# Fitting a minibinder to an acidic helix on a DUF1902 protein

A protein surface crowded with glutamate and aspartate poses a chemical problem. Carboxylates are comfortable in water, and a binder that covers them has to replace the interactions they lose. This site, on a DUF1902 domain-containing protein from Methylococcaceae, combines an acidic helix with small nonpolar residues and neighboring loops.

The target sequence: MNYPMTLDEKNKITVMLMQALQGAISANFRMVAISLENPIWKLQFVLAEENAIDREEIEDIITEFDALLGRFVKYDVETLISNDKILATEPTTRIVFLRRED

The starting minibinder, 65 residues long: MLERITAAELERRAREALARIPPGDRRAGLRLFVELNRGELLYRYLGDDETAAAYRRRKNVARAI

A model of the two together, with the target as the first chain:
Amino acid sequence: MNYPMTLDEKNKITVMLMQALQGAISANFRMVAISLENPIWKLQFVLAEENAIDREEIEDIITEFDALLGRFVKYDVETLISNDKILATEPTTRIVFLRRED
Amino acid sequence: MLERITAAELERRAREALARIPPGDRRAGLRLFVELNRGELLYRYLGDDETAAAYRRRKNVARAI
């Protein structure tokens, strides 16, 4: 049986991702989230349109997050191009950035 | 007075820092990557594209370790 993460551990990981985002978010980013599921975490990026510069920024964000974690952790990264309404996420999903839609 | 680094000074400092990292020491490379990525973002904000580009080049070397 896998050891469940404490709330404190989840919060520290969330803050690390928040730190990794600083300065890298453009107007094209709609949402960034992390799902802290066992056995594999999931990072999700939602962009309004395809953009090569934003894809490079995502790679930089991921690299900085990996450095901040300081240990090997398996996680998947998904980048979705979508303008669909962002609906409620799973309870284990933490939104670290949500663009205000006008 | 705000101290600014030139692209040439950055290249010199980055070469020295990279030389101290043992080959294959990915964790040390990633620590240097964070420092250089923050430098790129700062100089891009300041509008110094030449220095920001130098930071970008060096961070990619650090990432590849």

The binder's second helix lay along the target's acidic helix, around E57, D60 and E64, while its third helix reached target residues E56, D60 and T63. A script chose the mutations, making each variant from the running best. All structures and binding outcomes here were computed, and none was measured. Mutations always refer to the binder.

## R44H

Binder R44, on the second helix, formed a salt bridge with target E57. With histidine there, the design was less likely to bind, by the model, and the starting design remained the running best. The variant could not be placed reliably on the target. Histidine is shorter than arginine and mostly uncharged at neutral pH, so it probably could not maintain the ion pair.

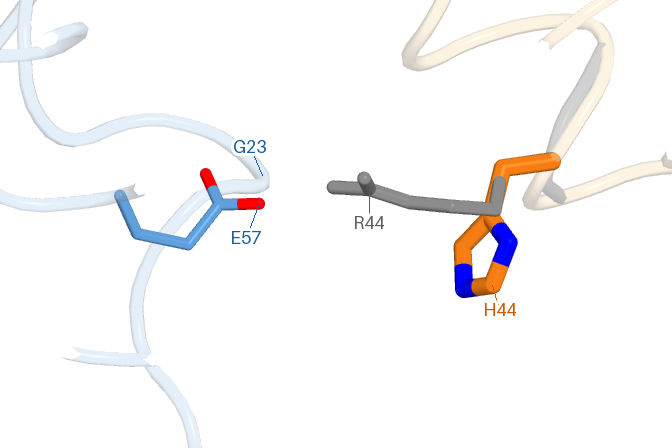
R44H near target G23 and E57, overlaid on the earlier design's pose, with the old side chain gray, the new one orange and target residues blue. These views use one predicted model apiece and draw its polar contacts as dashes; the text goes by what most predictions agree on, which may be fewer bonds.

## L41H

About a turn earlier, binder L41 rested against G23 in a target loop. Histidine was predicted to bind far better, and this variant became the running best.

H41 touched both G23 and A24 and formed hydrogen bonds to the target's Q22 backbone and E57, while binder R63 lost its packing against target T63. The likely advantage is that an imidazole ring can lie against a loop and also satisfy the polar groups around it, which leucine cannot do.

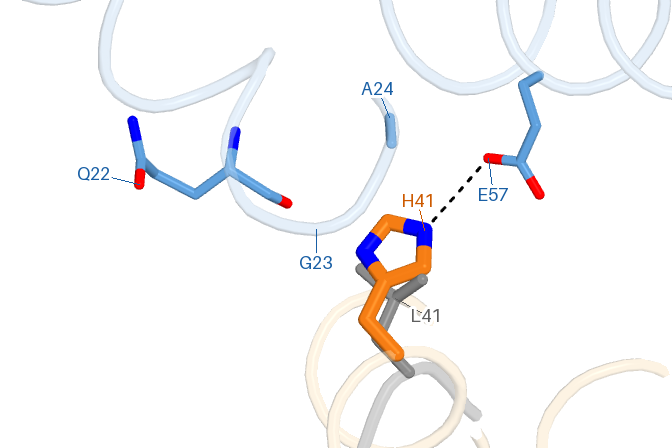
L41H with target Q22, G23, A24 and E57.

## N37R

Binder N37, midway along the second helix, hydrogen-bonded to target E64. Arginine left predicted binding about the same, so the mutation was not kept.

R37 nevertheless reached much further. It formed salt bridges with target E57 and E64, hydrogen-bonded to the A20 backbone and lay against D60 and I61. Binder R63 also regained its packing with T63. The contacts do not explain the flat result, though the cost of immobilizing and dehydrating a long charged side chain may have offset them.

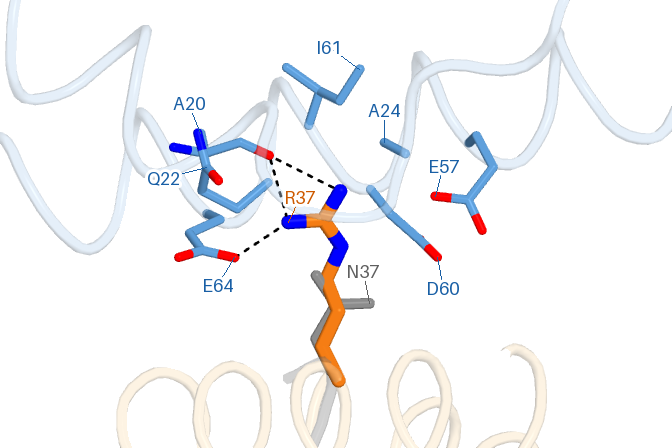
N37R among target A20, Q22, A24, E57, D60, I61 and E64.

## R27M and N37R

This variant paired N37R, again replacing the asparagine bonded to target E64, with a mutation of binder R27, which only grazed target G70. The model made it more likely to bind, and both mutations entered the running best.

R37 made the same contacts as before. M27 settled against the target loop of G70, R71 and F72, and binder R26 and L30 gained contact with F72. Since N37R alone had changed little, R27M appears to have made the difference, at least alongside R37. A flexible, nonpolar methionine plausibly suits F72 and avoids placing a positive charge near R71.

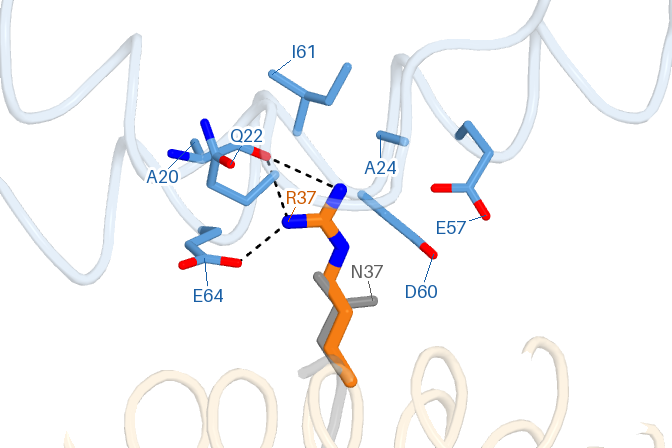
N37R in the double mutant, with target A20, Q22, A24, E57, D60, I61 and E64.

## E3R, Y45F, R58Y and N60H

Binder E3 in a loop, Y45 on the second helix and R58 on the third had no lasting contact with the target, and N60 just brushed target E56. Together, the four mutations were predicted to improve binding, and all were carried forward.

The new residues were no more engaged than the old. Elsewhere, binder R63 gained a salt bridge with target E59 and a hydrogen bond to T63, while F33 lost contact with E64. The effect may have been indirect, and no single mutation can be credited.

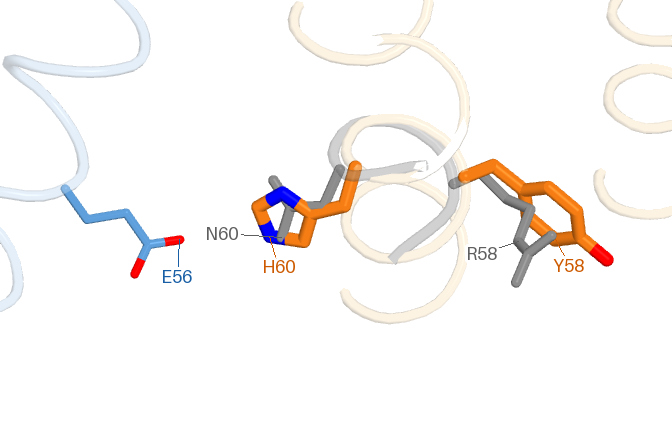
N60H and R58Y with target E56.

## R37M

Binder R37 linked the target's A20 backbone, E57 and E64 while lying along D60 and I61. Methionine made the design far less likely to bind, by the model, and was discarded.

M37 touched D60 and E64 but formed no polar bonds, and binder R38 lost its hydrogen bond to the target's Q22 backbone. Covering carboxylates without offering them a partner is probably costly. Both the original asparagine and arginine could donate hydrogen bonds here.

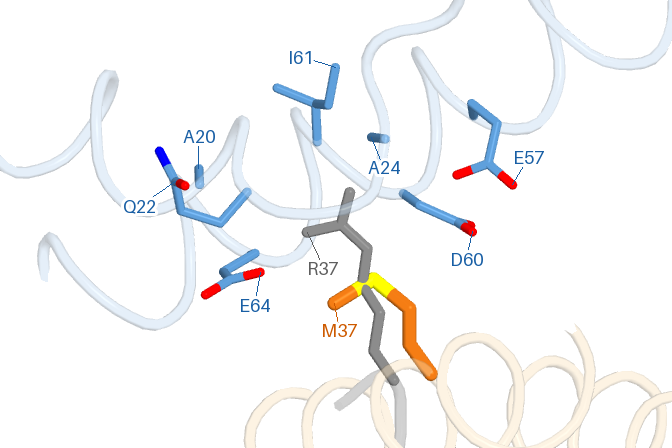
R37M with target A20, Q22, A24, E57, D60, I61 and E64.

## R37K

Lysine came next, preserving the positive charge with which binder R37 engaged target E57 and E64. Predicted binding was worse, though the drop was smaller than with methionine, and arginine stayed.

K37 kept the A20 hydrogen bond, the E64 salt bridge and contact with D60, but lost E57 and I61. Binder H41 picked up contact with target A24. Lysine's compact amino group probably cannot span the site as arginine's broad guanidinium does. Since asparagine had matched arginine in an earlier design, charge alone seems not to decide this position.

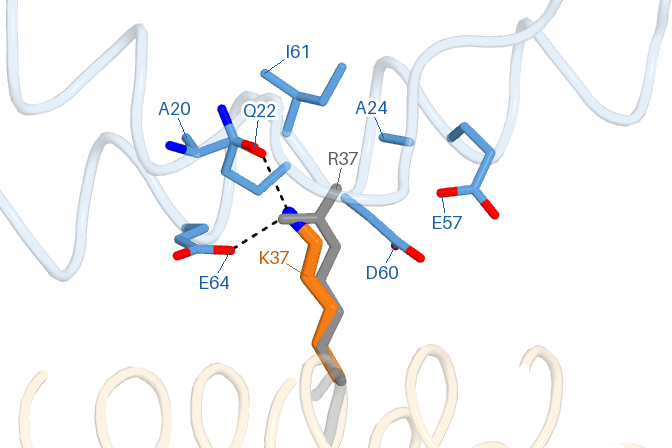
R37K with target A20, Q22, A24, E57, D60, I61 and E64.

## M27F

Binder M27 nestled against target G70, R71 and F72. Phenylalanine was predicted to bind far worse and was not kept. No dependable complex emerged, so the reason is uncertain, but a rigid ring may not fit where methionine can bend around the loop.

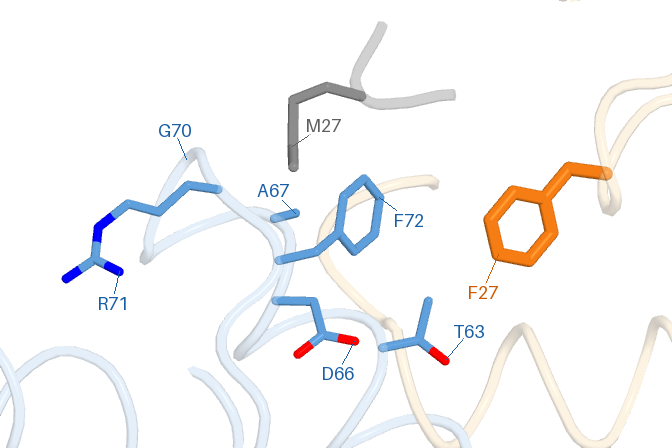
M27F overlaid on the earlier pose, with target T63, D66, A67, G70, R71 and F72.

## V34L, R38E, E40D and R44H

On the binder's second helix, V34 touched target E64, R38 bonded to E64 and the Q22 backbone, E40 sat near the like-charged D60, and R44 paired with E57. The combined variant was far less likely to bind, by the model, and the running best stood.

Its position on the target was unresolved. R38E would put an acid beside E64, and R44H had already fared worse alone, but the four effects cannot be separated.

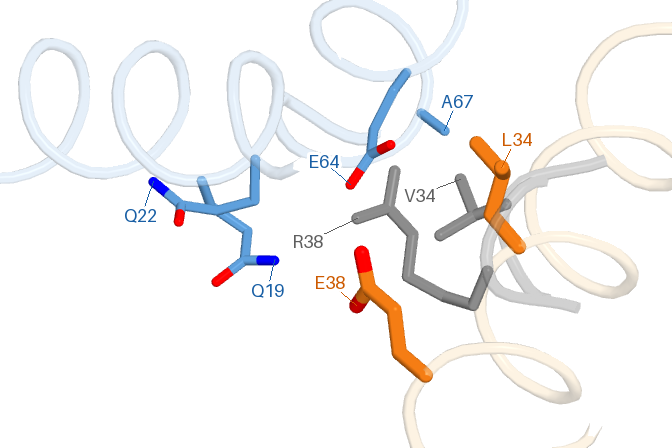
V34L and R38E overlaid on the earlier pose, with target Q19, Q22, E64 and A67.

## M27L, R37P, R38M and R63Y

Binder M27 met the target's F72 loop, R37 and R38 both paired with E64, and R63 engaged E59 and T63. Replacing all four sharply worsened predicted binding, and none of the mutations was retained.

The model found no convincing arrangement for the complex. Losing so much positive charge could account for that, as could a proline in mid-helix, where it breaks backbone hydrogen bonding.

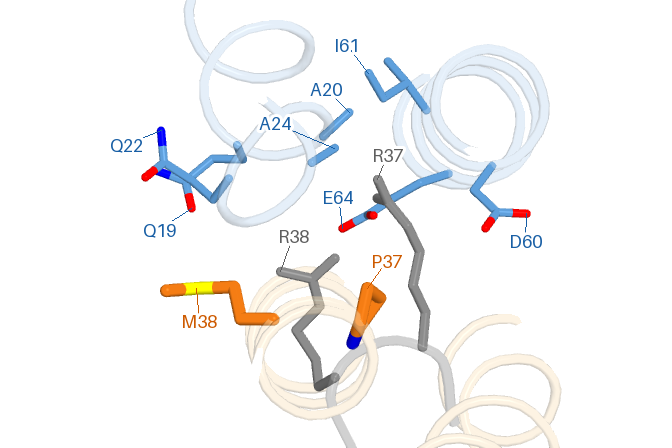
R37P and R38M with target Q19, A20, Q22, A24, D60, I61 and E64.

## R37V

Here valine replaced binder R37, the link between target A20, E57 and E64. The model rated this design far less likely to bind, so arginine remained. The binding geometry was uncertain. Like methionine, valine offers the acids no side-chain hydrogen bond, and its short, branched shape is also a poor fit for helices.

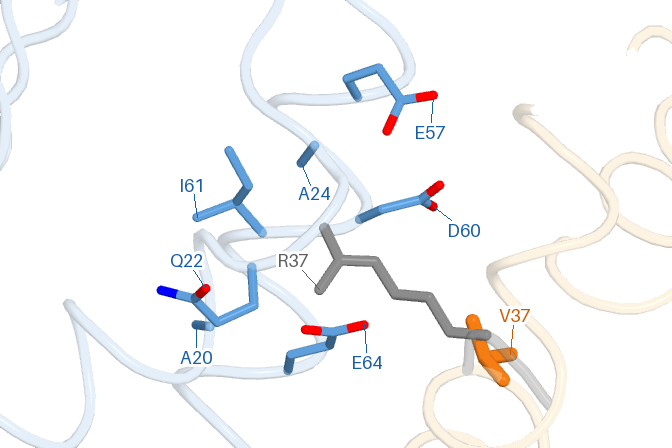
R37V with target A20, Q22, A24, E57, D60, I61 and E64.

## R26F, L30Y, R37L and H41Q

Binder R26 leaned on target F72, and L30 on D66, A67 and F72. R37 occupied the acidic center, while H41 met Q22 and G23. This set was predicted to bind far worse and was dropped.

There was no trustworthy complex to inspect. Leucine at 37 fits the pattern seen with methionine and valine, but the other mutations may also have contributed.

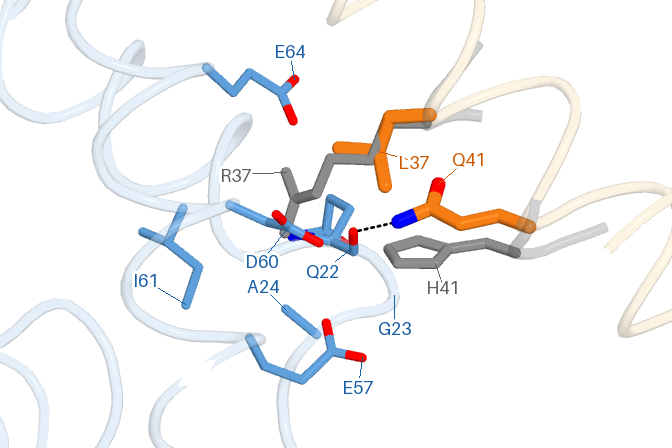
R37L and H41Q with target Q22, G23, A24, E57, D60, I61 and E64.

## R26M and R56F

Binder R26 touched target F72, and binder R56, on the third helix, formed a salt bridge with target E56. With both replaced, binding became far less likely in the model, leaving the running best unchanged. The variant had no well-defined placement. Each mutation removed a positive charge facing an acidic target, though their shares of the loss are unknown.

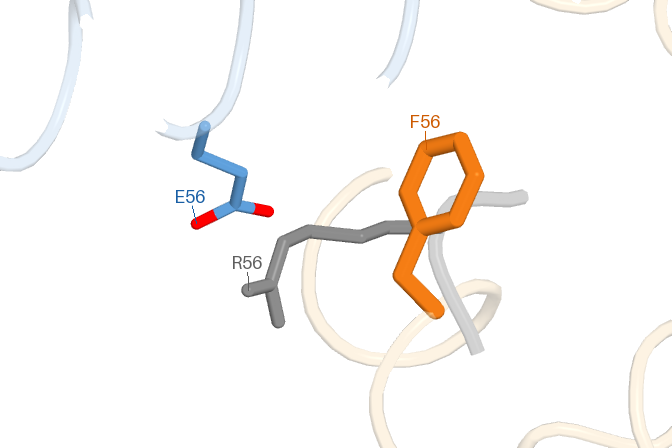
R56F overlaid on the earlier pose, with target E56.

## R56L

This variant changed only binder R56, the partner of target E56. Leucine was predicted to bind far worse and was not adopted. Again the model could not settle on a complex. The result suggests that this salt bridge matters, and that losing it could have been enough to explain the preceding variant too.

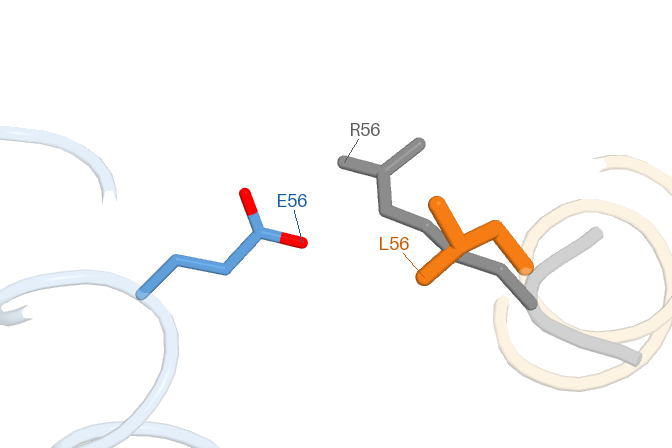
R56L overlaid on the earlier pose, with target E56.

## R38F

Binder R38 formed a salt bridge with target E64 and a hydrogen bond to the Q22 backbone. Predicted binding weakened with phenylalanine, and R38 was retained. F38 found no consistent contact with the target, so the mutation apparently gave up polar interactions without gaining any packing.

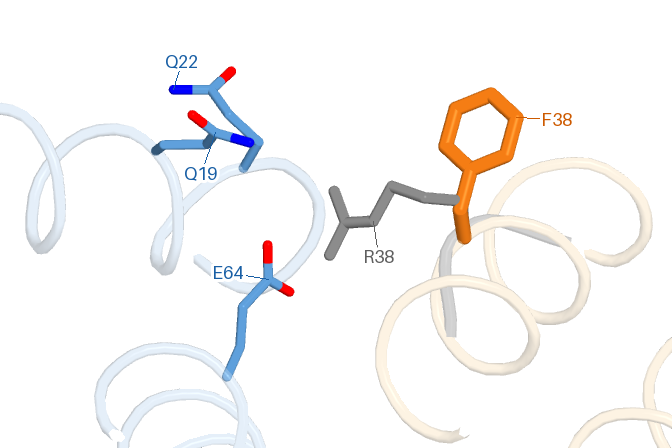
R38F with target Q19, Q22 and E64.

## E40R

Binder E40 held a negative charge close to target D60. Reversing that charge made the design more likely to bind, by the model, and produced a new running best.

R40 formed salt bridges with target E56 and E57. Binder K59 also gained one with E56, while R38 lost its hydrogen bond to Q22. The mutation probably helped both by removing a repulsion and by adding attraction to nearby acids.

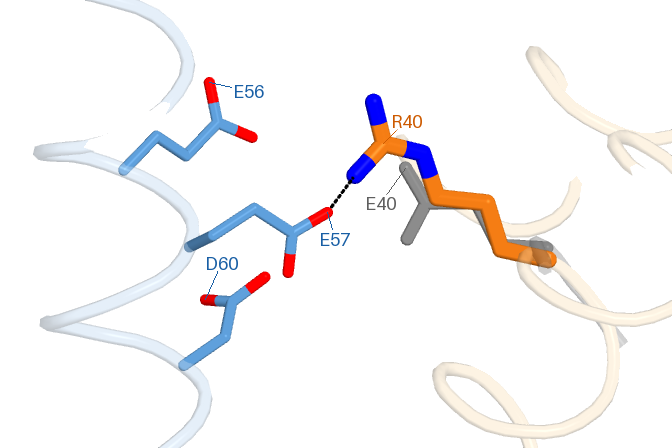
E40R with target E56, E57 and D60.

## L30S, F33Y, R37Y and H41Y

Along the binder's second helix, L30 contacted target A67 and F72, F33 lay over D60 and T63, R37 paired with E57 and E64, and H41 met Q22 and G23. The variant was predicted to bind far worse and was set aside.

No reliable complex was obtained. Serine may have left a gap while the tyrosines crowded the interface or displaced polar bonds, but the cause cannot be assigned to one mutation.

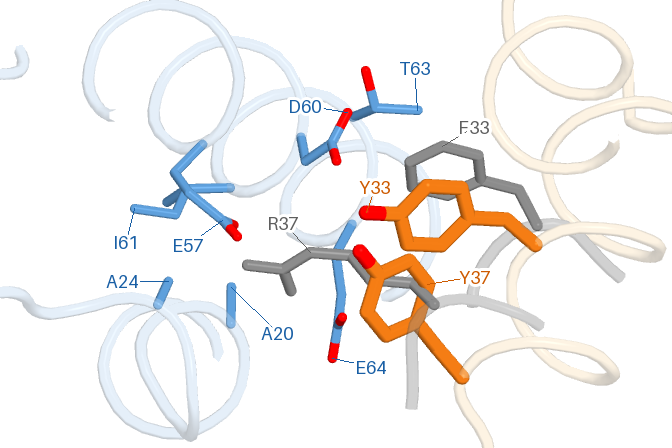
R37Y and F33Y overlaid on the earlier pose, with target A20, A24, E57, D60, I61, T63 and E64.

## The final design

The best design overall was the E40R variant, carrying E3R, R27M, N37R, E40R, L41H, Y45F, R58Y and N60H. It was predicted to bind far better than the start, with a confidently modelled interface.

Its sequence: MLRRITAAELERRAREALARIPPGDRMAGLRLFVELRRGRHLYRFLGDDETAAAYRRYKHVARAI

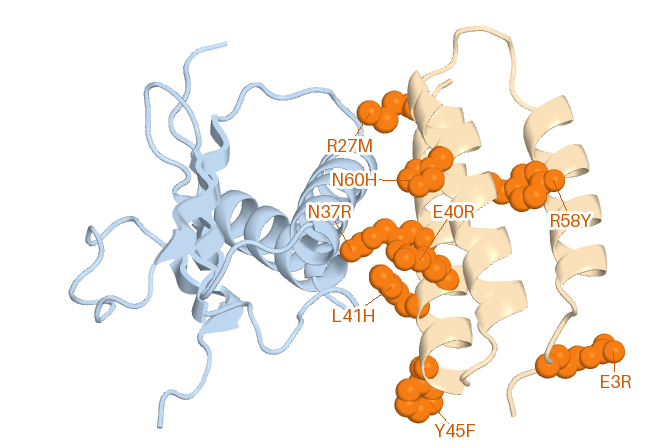
The final complex, with the target pale blue, the binder pale orange and side chains that differ from the start shown as orange spheres.

## What this target wants from a binder

The predictions favor positive side chains facing the acidic helix. Binder R37 spans target E57 and E64, R38 pairs with E64, R40 with E56 and E57, R44 with E57, and R56 with E56. Position 37 appears to need well-placed hydrogen-bond donors: arginine beat lysine, although asparagine did about as well as arginine early on.

At the target loops, the model favors histidine at binder position 41, against Q22 and G23, and flexible methionine at 27, against G70, R71 and F72. Binder R26, L30, F33 and V34 supply further packing, K59 pairs with target E56 and D60, and R63 meets T63, though none of these was tested alone.

The predictions argue against an acid at binder position 40, nonpolar replacements at 37, 38 or 56, histidine at 44 and phenylalanine at 27. They favor a binder that gives the target's carboxylates polar partners and fits its nonpolar side chains to the small or nonpolar surfaces nearby.